Reading the interface between a minibinder and a bacterial virulence protein

The target is a bacterial virulence protein, or possibly one domain of it. Its site combines a helix and the loop that follows it with a neighbouring patch of strands and part of another helix.

Target sequence: MKLEKIDHVVITVKDLKKTIDFYTNILGMKLEKFSSSLDNNQIRYAVSFGSQKINIHEEKKPIKPNALNPSSGSMDICFISKNKINDWVHHLVKKGINIEIGPEKKTGALGPILSIYIRDPDFNLIEISNQL

Starting binder, 80 residues: MKKSKEEAREYLKERQEIAQAENIVQFGKLGIITSEEDVEKFMKLSEEIYGLKPLKPEVRERMKEHALEAIEEYKKKQAQ

Predicted starting complex, target first:
Amino acid sequence: MKLEKIDHVVITVKDLKKTIDFYTNILGMKLEKFSSSLDNNQIRYAVSFGSQKINIHEEKKPIKPNALNPSSGSMDICFISKNKINDWVHHLVKKGINIEIGPEKKTGALGPILSIYIRDPDFNLIEISNQL
Amino acid sequence: MKKSKEEAREYLKERQEIAQAENIVQFGKLGIITSEEDVEKFMKLSEEIYGLKPLKPEVRERMKEHALEAIEEYKKKQAQ
Repeated sequence: MKLEKIDHVVITVKDLKKTIDFYTNILGMKLEKFSSSLDNNQIRYAVSFGSQKINIHEEKKPIKPNALNPSSGSMDICFISKNKINDWVHHLVKKGINIEIGPEKKTGALGPILSIYIRDPDFNLIEISNQL
Repeated sequence: MKKSKEEAREYLKERQEIAQAENIVQFGKLGIITSEEDVEKFMKLSEEIYGLKPLKPEVRERMKEHALEAIEEYKKKQAQ
């Protein structure tokens, strides 16, 4: 048996609007909205990037089935980007994002990466990296 | 009482305030932030994104002064 890739993950957030704005306006992801008549036309939100997405669930309005503890601030994730880290730093600074750590070399799944670390509105830890 | 999660959030907010102060000076030294307007914009946006309390006026002015000094130092280097 063999898995190919992660299709999506779920994050739980305190403020939906802040999260959507952060991941689209700052991280350059695309907003996906969808509803289903099977789901009483509830609007659900995700942000997509590359061939993957992040589903966004509000902490106040849990969506079942879910993780045992759907809690804000529990994500720690690394994204790979082809945009140079220096260009990311300039972009993030213009958007008011503090750089907590880096640029510095780290170990990624496919070998060395050059990384910076930031926080999102729920203080999730986000690593943005160039593959070296 | 659920203080541990709220205490952790307050600690991270404090860390962001420290990072903000360090970053605006560093960004001035590197030529990434180049004007007083950009310093003010960075500080406002950072406070909004992370839900930070407004700094006391005297602390805010001191941070801004340090960033402007770094910006001026960078400009002198570029002018030769």

The binder's first helix runs past target F123 and N98, its connecting loop meets target V93, and its second helix lies along target K95 to N98 and reaches target R119. All structures and outcomes here are computed rather than measured, and real binding may differ.

Each mutant is made from the running best, initially the starting binder, and compared with it. Target residues are marked as such; all others are the binder's.

Say we engineer A19L into the binder. Gain, loss, or no real change in binding?

Prediction: Gain. In the first helix, A19 rests against target N98 alone, while leucine also reaches target E100. The longer side chain probably helps by covering more of this loop. A19L is carried forward.

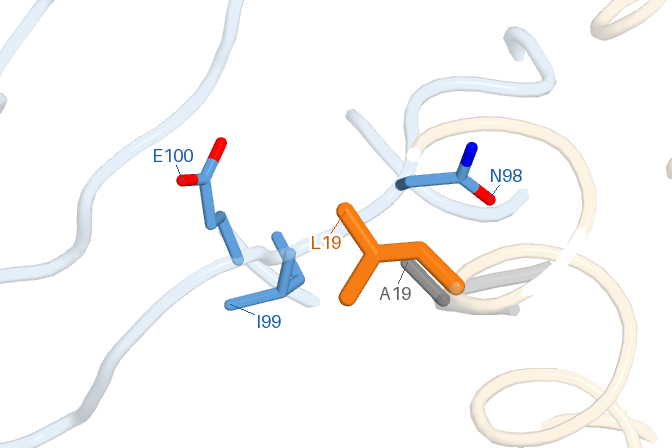
A19L beside target N98, I99 and E100, with the old side chain gray, the new one orange and the target's residues blue. The close-ups each come from a single predicted structure, whose polar contacts are dashed; a bond that most other predictions lack is treated as absent in the text.

Does the Q16I and L45I mutant gain or lose affinity for the target?

Prediction: It loses a great deal. Isoleucine has no side-chain amide, and the hydrogen bonds from Q16 to target N98 disappear. In the second helix, I45 keeps target K95 and adds target G96. The lost bonds are the likelier cause, though neither mutation is tested alone.

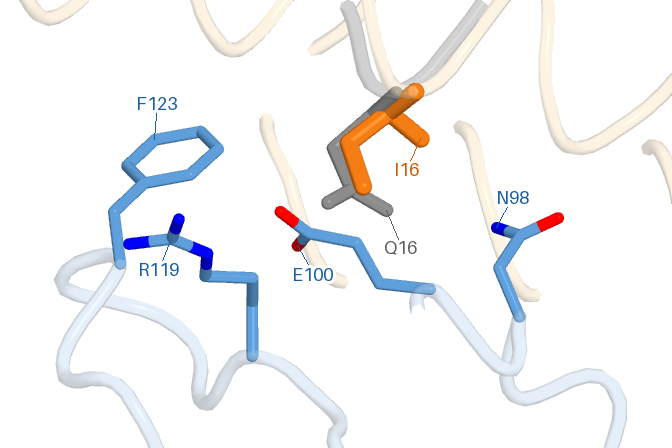
Q16I with target N98, E100, R119 and F123.

Gain, loss or no change from Q20Y with E48D?

Prediction: A large loss. Position 20 still only grazes target N98, and position 48 keeps its backbone hydrogen bond with target K18. F42 slips off target N98, but the contacts do little to explain so large a drop.

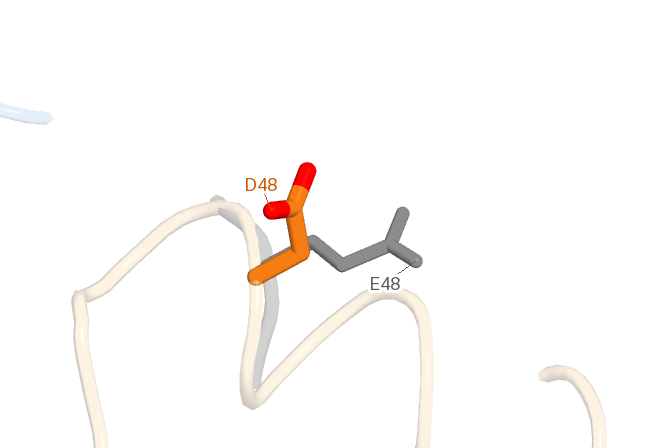
E48D, with no target residue near enough to draw.

Say we introduce K5I, L19Q and F27H. Gain, loss, or no real change?

Prediction: A large loss. I5 gives up lysine's salt bridge to target E59 and hydrogen bonds to target S71 and S72. Q19 keeps leucine's partners. H27 holds target V93 but loses target I99, whose backbone also loses its bond from N23. A polar ring may suit this hydrophobic patch poorly, but the three effects cannot be separated.

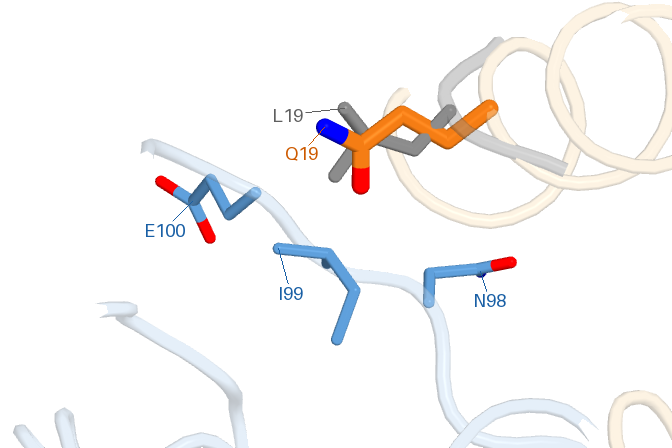
L19Q beside target N98, I99 and E100.

Does the N23V and Y50H mutant gain or lose affinity?

Prediction: It loses heavily, and the binder cannot be placed reliably on the target. In the running best, N23 and Y50 hydrogen-bond to the backbone of target I99 and R119, respectively. Valine's side chain cannot make such a bond and histidine is shorter than tyrosine, so both attachments may suffer.

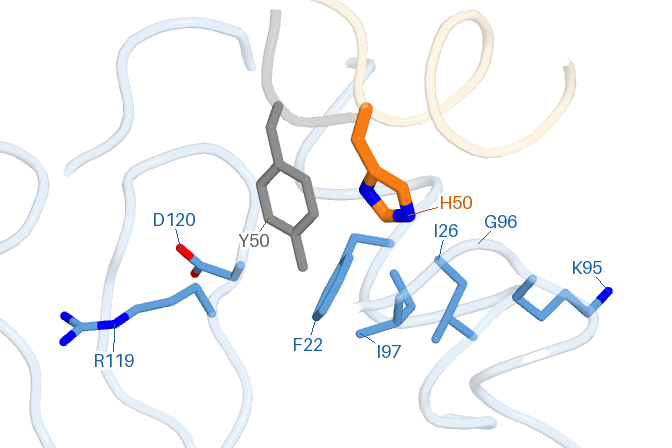
Y50H, laid onto the earlier design's pose, near target F22, I97, R119 and D120.

Gain, loss or no change from K5E, L19A and F27L?

Prediction: A large loss. E5 has no lasting partner, A19 falls short of target E100, and L27 loses target I99. I33 and F42 also shed packing. Undoing the favorable A19L probably contributes, perhaps along with removing the ring at 27.

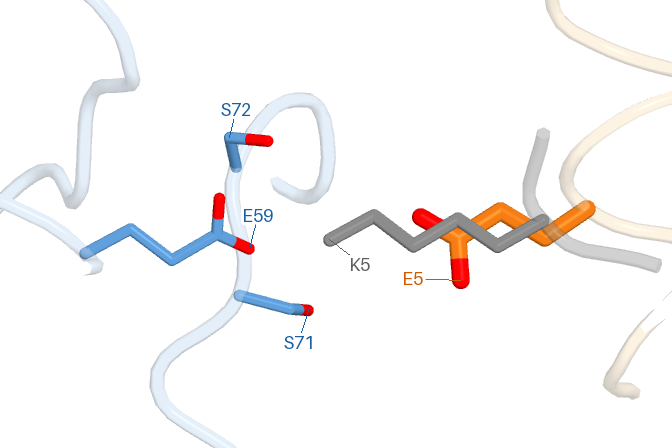
K5E with target E59, S71 and S72.

Say we build in I33L and S46N. Gain, loss, or no real change?

Prediction: Gain. Loop residue 33 sits against target V93 either way. S46 only skims the target, whereas the longer asparagine hydrogen-bonds to target N98 and the backbone of target G96. These bonds plausibly help, although F27 also gains target V89 and I33L may contribute. Both mutations join the running best.

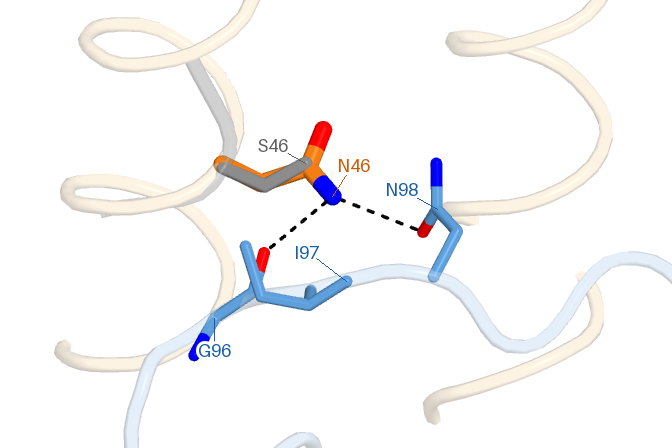
S46N beside target G96, I97 and N98.

Does the N23F and E48F mutant gain or lose affinity?

Prediction: It loses a great deal. F23 lies against target N98 and I99 but cannot replace asparagine's hydrogen bond, and F27 parts from target I99. F48 keeps the backbone bond with target K18 and adds packing there. Extra hydrophobic surface apparently fails to make up for what is disturbed.

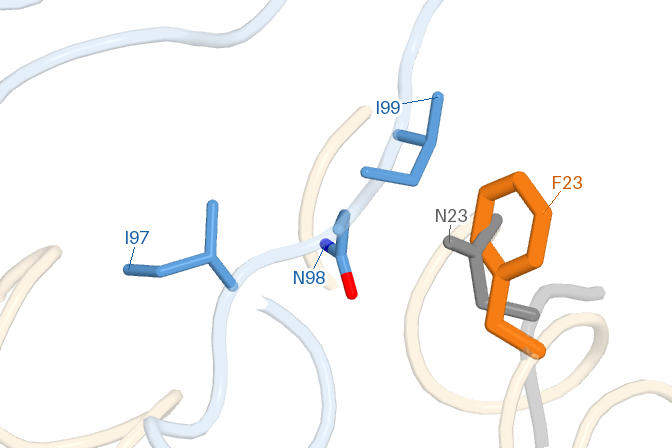
N23F beside target I97, N98 and I99.

Gain, loss or no change from L12F, F27L and F42A?

Prediction: A large loss. F12 adds contact with target R119, but L27 loses target V89 and I99, and A42 scarcely reaches the surface that F42 covers at target V93, G96 and I97. Removing both rings around target V93 is the likely cost.

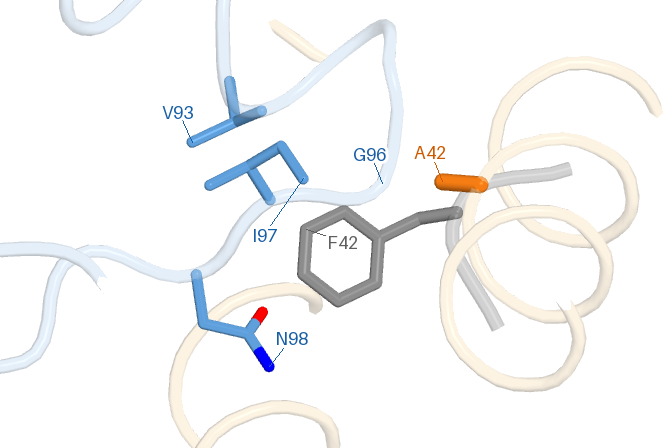
F42A with target V93, G96, I97 and N98.

Say we engineer in L12M, Q20S and Q26K. Gain, loss, or no real change?

Prediction: Gain. Along the first helix, flexible M12 spans target R119 and F123, where leucine meets only the latter. S20 adds a hydrogen bond to target N98, though N46 loses its own, and K26 brushes target G102. R9 also pairs with target D122. No single mutation can take the credit, and all three are carried forward.

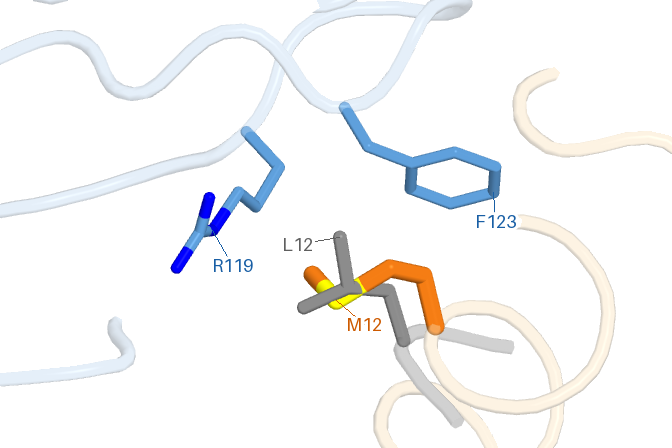
L12M beside target R119 and F123.

Does the R9E mutant gain or lose affinity?

Prediction: Neither; affinity is about the same. R9 forms a salt bridge with target D122, and E9 forms one with target K14 instead. With both charges nearby, the target seems to accommodate either. The running best keeps R9.

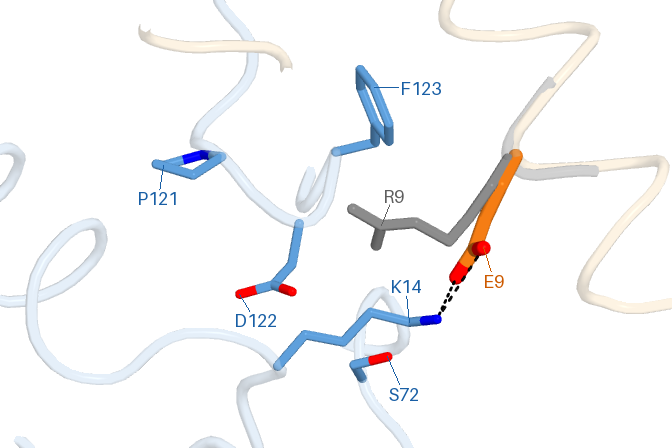
R9E near target K14, D122 and F123.

Gain, loss or no change from S20Q, D38E and E61K?

Prediction: No real change. Q20 drops one hydrogen bond to target N98 while N46 regains one, a possible trade. E38 preserves aspartate's salt bridge to target K94, and position 61, in the third helix, has no stable contact either way. None is kept.

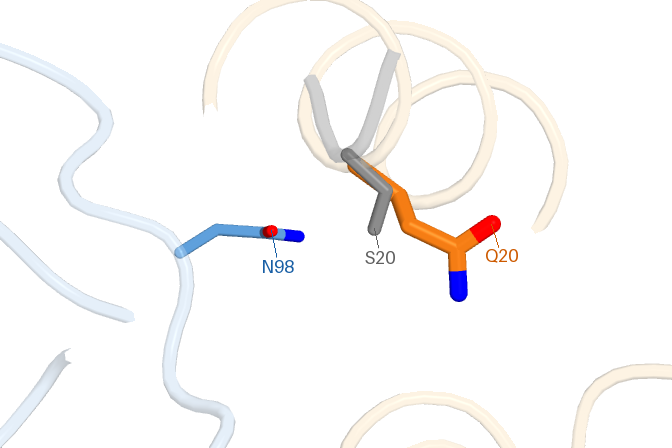
S20Q beside target N98.

Say we introduce F42M and Y50W. Gain, loss, or no real change?

Prediction: A large loss. M42 keeps target V93 and G96 but loses target I97 and N98. W50 still covers the patch around target F123, yet loses target I97 and the bond to the backbone of target R119. S20 also lets go of target N98. Hydrophobic bulk alone seems insufficient at one or both mutated positions.

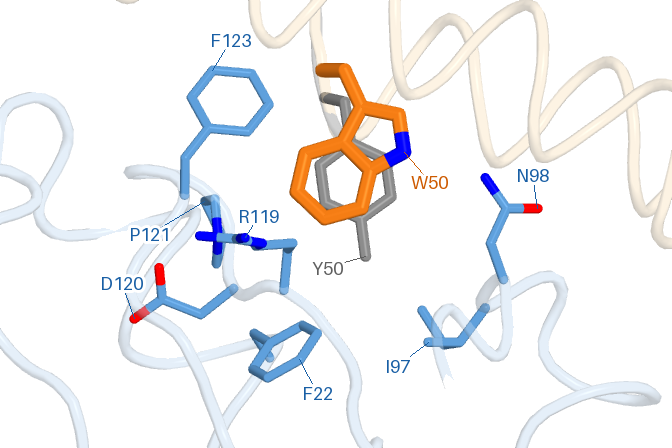
Y50W with target I97, R119, P121 and F123.

Does the R9H and Y50D mutant gain or lose affinity?

Prediction: It loses heavily. H9 stays against target F123 but has no salt bridge to target D122. Short, charged D50 maintains none of tyrosine's contacts, which is probably the greater cost.

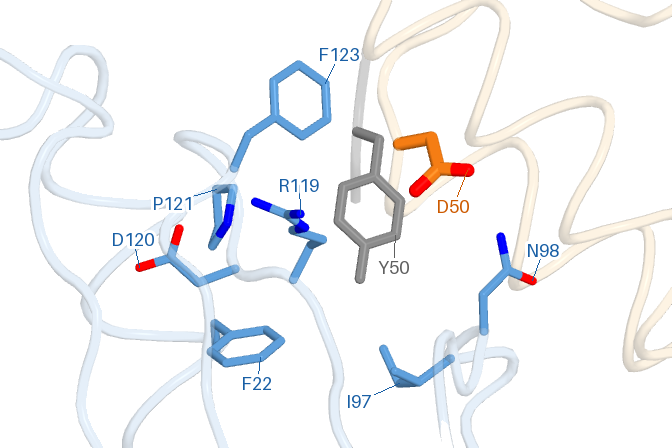
Y50D with target I97, R119, D120 and F123.

Gain, loss or no change from K5E alone?

Prediction: No real change. The hydrogen bond to target S71 goes and appears dispensable. This points toward L19A and F27L as the trouble in the earlier mutant containing K5E, although lysine has more partners in that background. K5 stays.

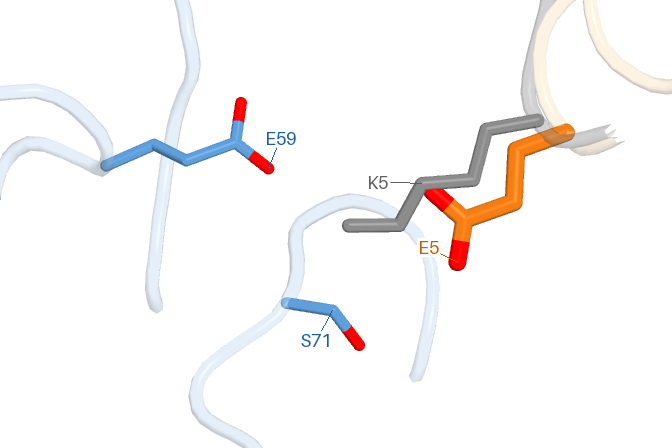
K5E near target E59 and S71.

Say we build in Y50K. Gain, loss, or no real change?

Prediction: A large loss, with no dependable placement of the binder. Tyrosine fits among target I97, R119, D120, P121 and F123 while bonding to the target backbone. Flexible, charged lysine presumably cannot stand in for a flat ring tipped with a hydroxyl.

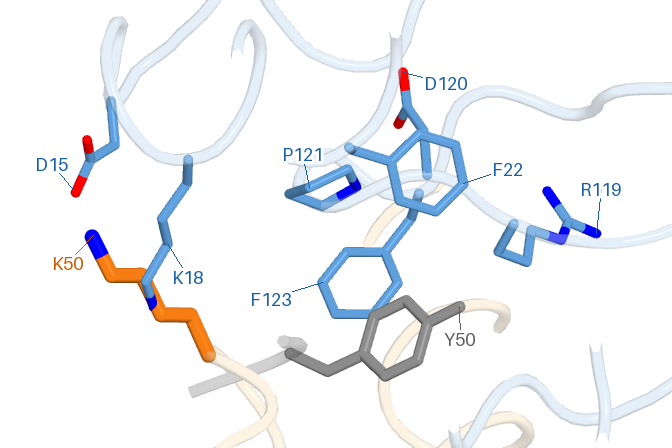
Y50K, laid onto the earlier design's pose, near target K18, F22, R119 and F123.

Does the R9N mutant gain or lose affinity?

Prediction: Neither; affinity is essentially unchanged. N9 touches target F123 but gives up target K14 and D122, suggesting that this position needs no salt bridge at all. The mutation is not kept.

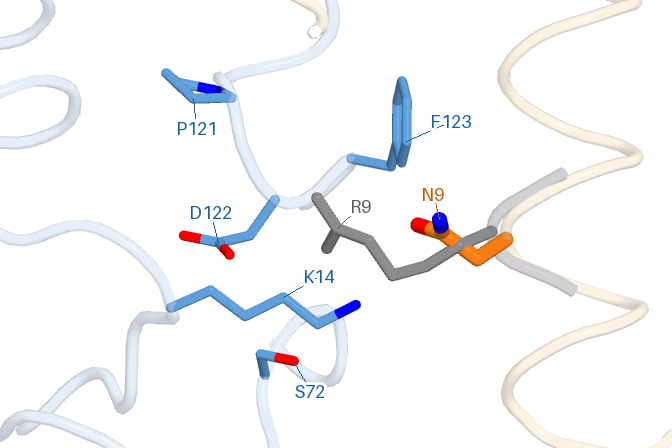
R9N near target K14, D122 and F123.

Gain, loss or no change from K41Y?

Prediction: No real change. From the second helix, lysine and tyrosine each only graze target K94, so the ring probably has little to engage. K41 stays.

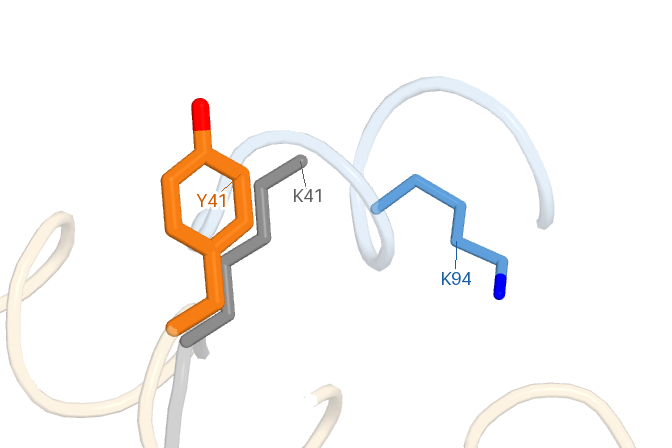
K41Y beside target K94.

Say we engineer in L33Y, D38T and I49L. Gain, loss, or no real change?

Prediction: A large loss. Y33 still meets target V93, and L49 keeps target I97 while adding target F22. Neutral T38 forfeits the salt bridge to target K94, and F42 and Y50 lose some packing. The missing charge or the disturbed rings could be responsible.

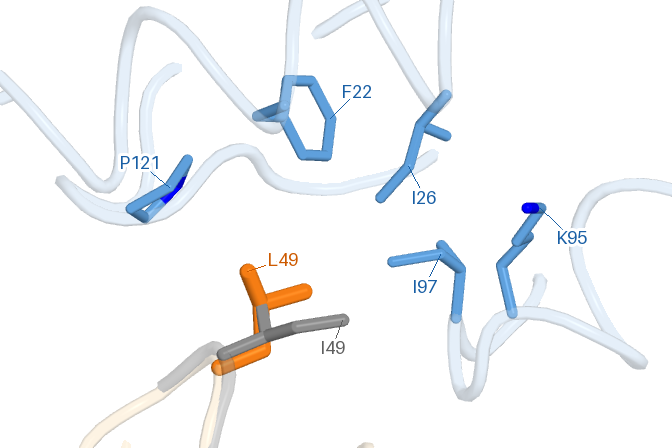
I49L with target F22, I26, K95, I97 and P121.

The best design overall carries L12M, A19L, Q20S, Q26K, I33L and S46N, and is predicted to bind far better than the starting binder.

Final sequence: MKKSKEEAREYMKERQEILSAENIVKFGKLGILTSEEDVEKFMKLNEEIYGLKPLKPEVRERMKEHALEAIEEYKKKQAQ

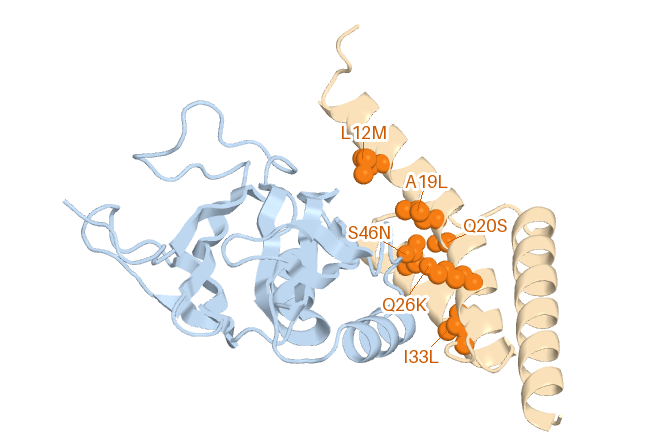
The final complex, with the target pale blue, the binder pale orange and side chains that differ from the start as orange spheres.

The predictions favor tyrosine at 50, lying against target I97 and F123 and bonding to the backbone of target R119. Every mutant replacing it fares far worse, though only Y50K isolates the position. They also favor phenylalanines at 27 and 42 around target V93, on the evidence of combined mutations.

Along the target loop from G96 to E100, the favored pattern is hydrogen bonding from Q16, N23 and N46, with leucine at 19 for packing; only the leucine's benefit is shown alone. An acid at 38, facing target K94, may help too. Positions 5, 9 and 41 tolerate the single mutations tried. The changes to avoid, by these predictions, are replacing the aromatic residues at 27, 42 and 50 and swapping the amides at 16 and 23 for hydrophobic side chains.